Student: The target, a DUF3791 domain-containing protein from Bacteroidales, has a lone tryptophan in a helix near its N-terminus. What surrounds it?

Tutor: Hydrophobic side chains, including tyrosines and methionines, mixed with polar and charged ones.

Student: Here is the target: MIDVLVWNKYTRIVMQLAERLNISPERALNLFYNSKVYSFLLNKEYPLITMSDDYITDEIMLELQRKQE

And here is the starting design, a helical minibinder of 93 residues: SKEELKEIFEELKEILEKASKEAKDSKELEKAVEKIFSKLYSVIKKISEEFAEALKKGFSELKEEAKDDKKLLEKIFLAAFLTFRREVLKDLQ

Tutor: Every structure and binding change we discuss is a computational prediction, not an observation.

Student: What happens with L62N in the binder?

Tutor: Predicted affinity decreases sharply. L62, on helix 3, rests against the target's N8 and T11, but the mutant cannot be placed reliably on the target. A polar amide is probably a poor replacement for that nonpolar surface.

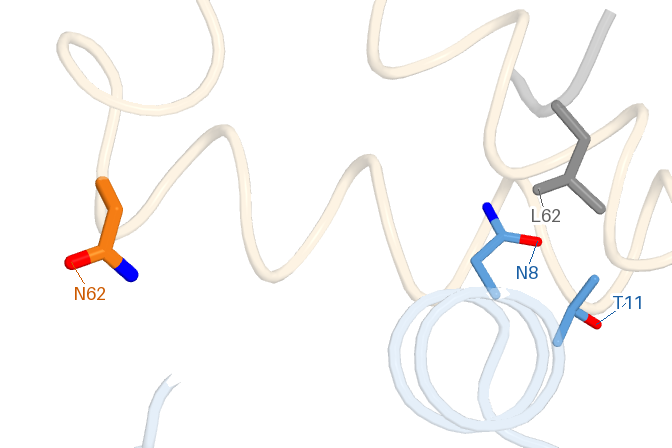
L62N is overlaid on the earlier pose near target N8 and T11, with the old side chain gray, the new one orange and target residues blue. In every panel, a dashed line is a polar contact in that particular model; the description keeps to bonds found in a majority of the models.

Student: And L62F with L78R?

Tutor: The calculation is essentially indifferent. F62 keeps leucine's contacts and reaches the tryptophan, the target's W7. On helix 4, R78 still touches target P25 and adds a salt bridge to E26, while binder E65 loses its bridge to target R12. Gains and losses may cancel. We keep the starting design.

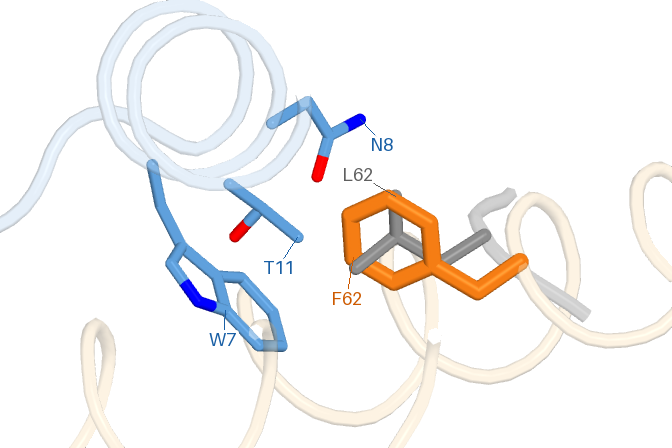
L62F is shown with target W7, N8 and T11.

Student: What about L55F?

Tutor: Predicted affinity hardly moves. Either side chain lies against target W7 from helix 3, so the ring seems to add little.

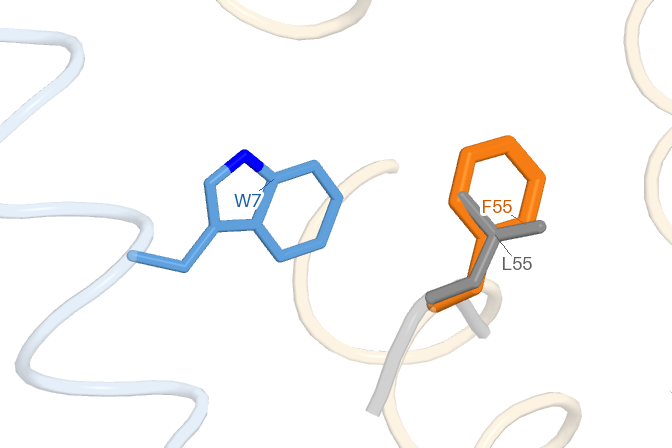
L55F is shown with target W7.

Student: And L55E together with R85M?

Tutor: The predicted effect is strongly negative, and no dependable pose emerges. Placing a charge where leucine meets target W7 is plausibly costly. However, binder R85, which grazes target E26, changes too, so the blame cannot be assigned.

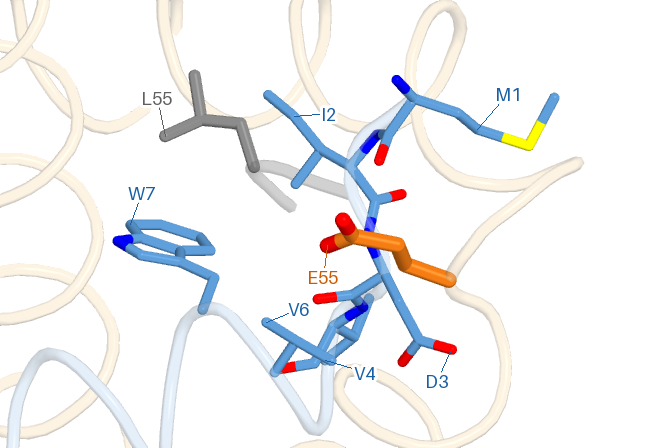
L55E is overlaid on the earlier pose near target M1, I2, D3, V4, V6 and W7.

Student: How do E50Y and K90M fare together?

Tutor: The mutant is predicted to bind about as well. Y50 keeps the contact with target M1 and hydrogen-bonds to the I2 backbone. M90 gives up lysine's hydrogen bond to target Y38 and only brushes Y33 and Y38. Neither substitution is kept.

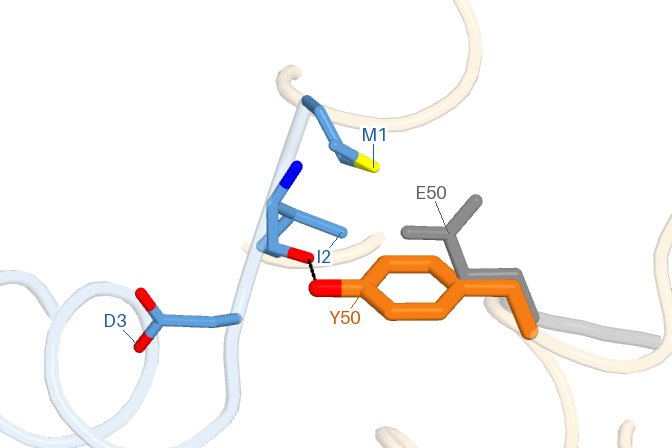
E50Y is shown with target M1, I2 and D3.

Student: What does E61I do?

Tutor: It is favored by the calculation and becomes the current lead. On helix 3, glutamate hydrogen-bonds to target N8, which isoleucine scarcely reaches. Elsewhere, binder T83 switches from packing against target W7 to hydrogen bonding with W7 and T11. The bond to N8 appears dispensable, though the local contacts do not explain the gain.

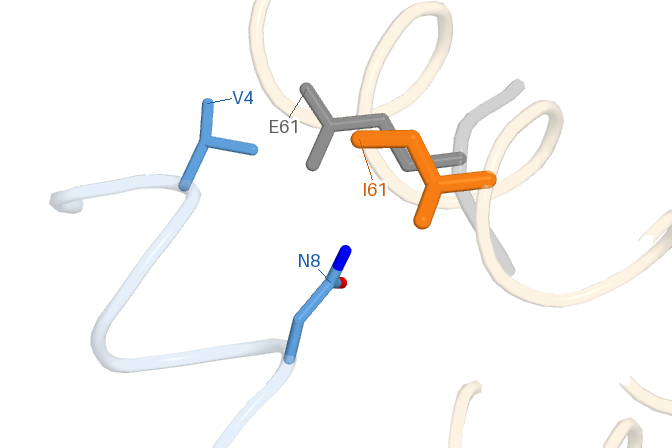
E61I is shown with target V4 and N8.

Student: Suppose we add F37V and T83V.

Tutor: Predicted affinity increases, and both enter the current lead. Position 37, on helix 2, has no lasting target contact either way. On helix 4, V83 trades threonine's hydrogen bonds for packing against target W7, Y10 and L29. Replacing a hydroxyl with a methyl plausibly suits this hydrophobic patch, but F37V may contribute.

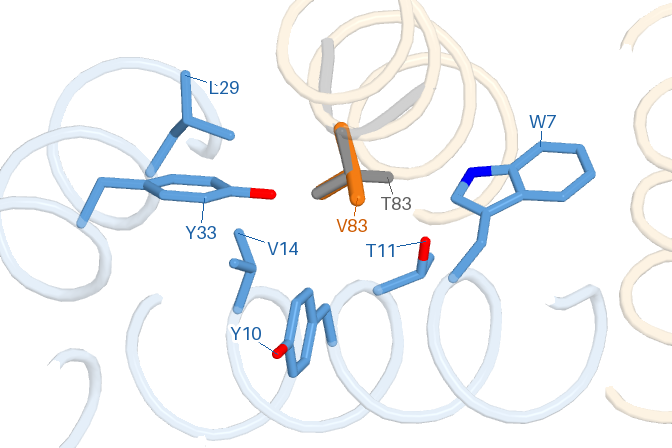
T83V is shown with target W7, Y10, T11, V14, L29 and Y33.

Student: What about K75P?

Tutor: It is predicted to bind worse and is dropped. Proline still touches target M15, as lysine does, but binder L82 loses target P25 and L29. Lacking a backbone NH, proline may distort helix 4.

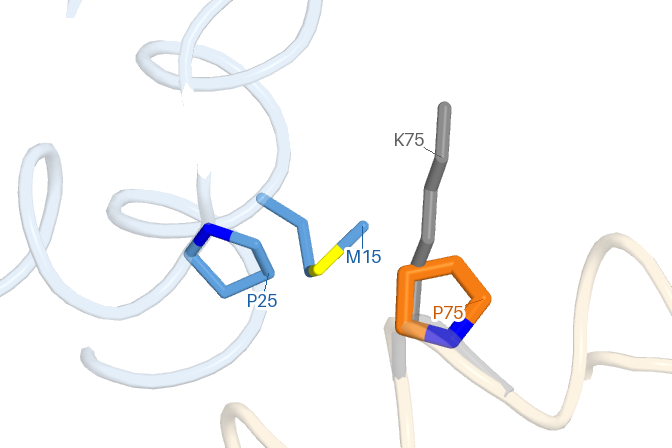
K75P is shown with target M15 and P25.

Student: And D91V?

Tutor: The predicted effect is positive, so it joins the current lead. Near the end of helix 4, aspartate touches target M1 and hydrogen-bonds to its backbone, whereas valine makes only glancing contact. Binder A54 and V88 gain contact with target I2, while E87 leaves I2 and gains Y33. The benefit may come from this repacking or from removing a charge beside nonpolar residues.

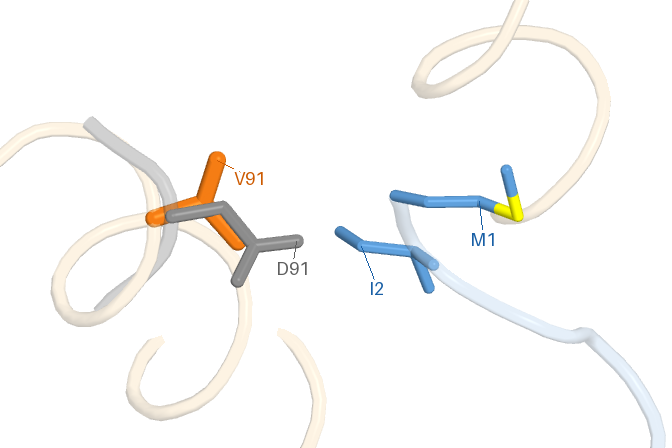
D91V is shown with target M1 and I2.

Student: What happens with I15E, I61R, A80G and K90I together?

Tutor: The calculation favors this mutant, and the current lead takes all four. Binder position 15, on helix 1, stays clear of the target. R61 lies against target L5, whereas isoleucine only skims V4 and N8. G80 loosens alanine's contact with target W7, and I90 exchanges the hydrogen bond to target Y38 for packing on Y33. Binder R86 also gains contact with target L29 and a hydrogen bond to N30. Added nonpolar contact may help, but no single substitution can be credited.

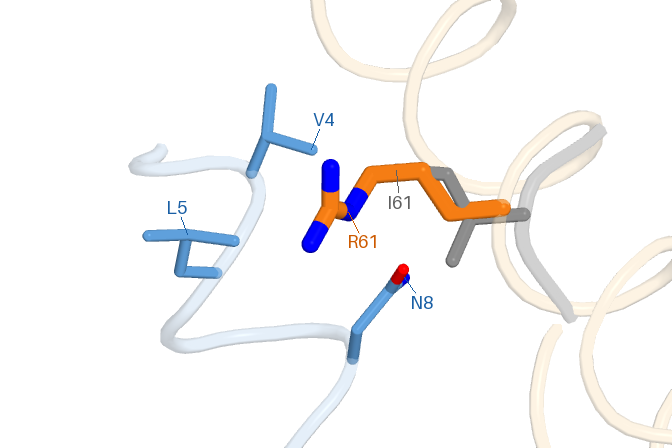
I61R is shown with target V4, L5 and N8.

Student: What does F51A do?

Tutor: Predicted affinity is nearly unchanged. The ring on helix 3 covers target M1 and I2, while alanine hardly reaches I2. Binder V91 picks up contact with I2, perhaps compensating.

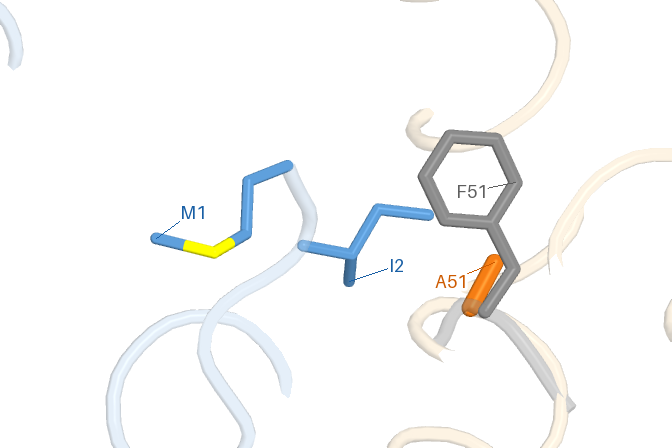
F51A is shown with target M1 and I2.

Student: And F51I?

Tutor: The predicted effect is neutral. Isoleucine keeps target I2 but loses M1, and binder V91 again meets I2. The ring seems optional, although the current lead retains it.

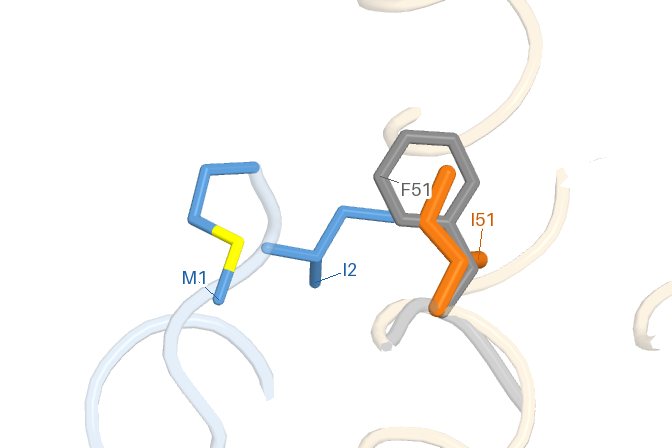
F51I is shown with target M1 and I2.

Student: How about G58P with R86E?

Tutor: The pair is heavily disfavored by the calculation. Binder G58 makes a backbone hydrogen bond to target N8; proline loses it and sits against W7. E86 still touches target L29 and Y33 but loses arginine's hydrogen bond to N30. A distorted helix 3, a reversed charge near the target's E26, or both could be responsible.

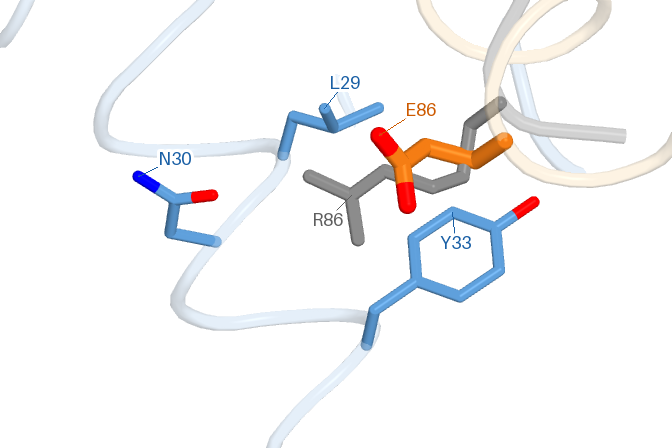
R86E is shown with target L29, N30 and Y33.

Student: What about K13R?

Tutor: The calculation shows no real difference, so lysine stays. Both side chains form a salt bridge from helix 1 to target E26, and arginine's extra packing there seems to add little.

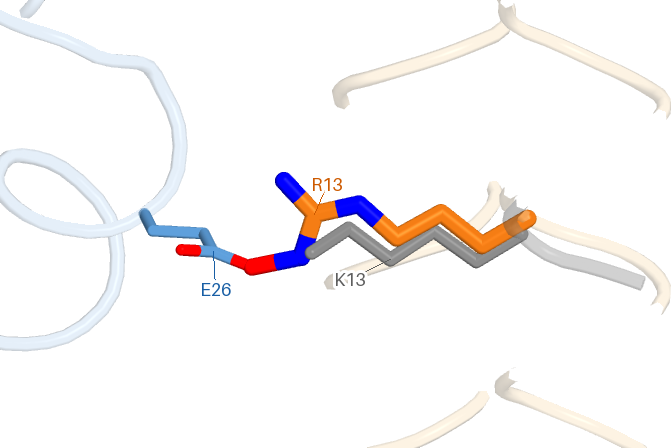
K13R is shown with target E26.

Student: And A54F?

Tutor: Predicted affinity decreases. Alanine, on helix 3, touches target I2 and makes a backbone hydrogen bond to W7. Phenylalanine spreads over target M1, I2, D3, V4 and W7, but that bond disappears, as does the one from binder G58 to target N8. Its bulk probably prevents the helix from approaching closely, so alanine stays.

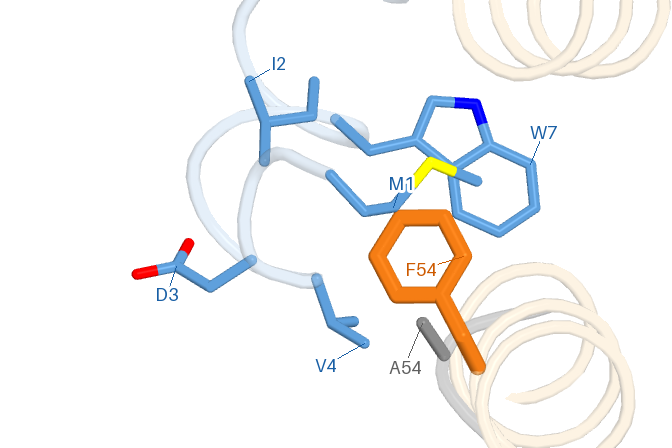
A54F is shown with target M1, I2, D3, V4 and W7.

Student: What about V83Y with F84L?

Tutor: This mutant is predicted to bind much worse. V83 now nestles among target W7, Y10, T11 and V14. Tyrosine keeps the first two but reaches toward L29 and Y33 instead of the others. At binder position 84, leucine retains target W7 but loses phenylalanine's contact with I2. Crowding at 83 and lost coverage at 84 are both plausible causes.

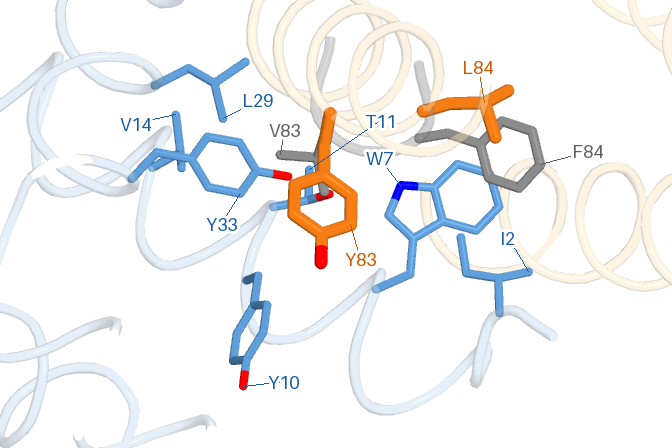
V83Y and F84L are shown with target I2, W7, Y10, T11, V14, L29 and Y33.

Student: Which design comes out best overall?

Tutor: The current lead, which differs from the start by I15E, F37V, E61R, A80G, T83V, K90I and D91V. It is predicted to bind far better, with a confidently modelled interface.

Its sequence is: SKEELKEIFEELKEELEKASKEAKDSKELEKAVEKIVSKLYSVIKKISEEFAEALKKGFSRLKEEAKDDKKLLEKIFLAGFLVFRREVLIVLQ

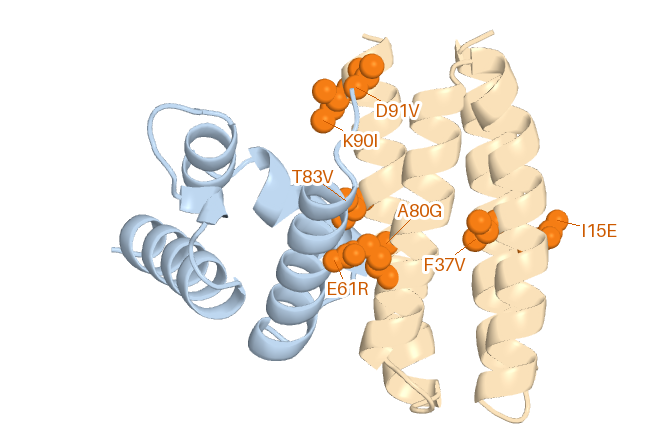
The final complex shows the target in pale blue, the binder in pale orange and side chains that differ from the start as orange spheres.

Student: So what does this target want from a binder?

Tutor: The predictions favor close, largely nonpolar packing from helices 3 and 4 around the target's W7. In the binder, that suggests a hydrophobic residue at 62, compact valine at 83, phenylalanine at 84, and small residues at 54 and 58 that let the backbone hydrogen-bond to the target. Around this core, the best design pairs binder K13, E65 and K75 with target E26, R12 and E19, and sets binder R86 against target N30, though these contacts are not individually shown to be necessary.

The calculation also favors replacing the binder's acidic residues at 61 and 91, and tolerates smaller side chains at 51. It disfavors asparagine at 62, phenylalanine at 54 and proline at 75. Glutamate at 55 or 86, proline at 58 and tyrosine at 83 are also worth avoiding, with the caution that each appears only alongside another substitution.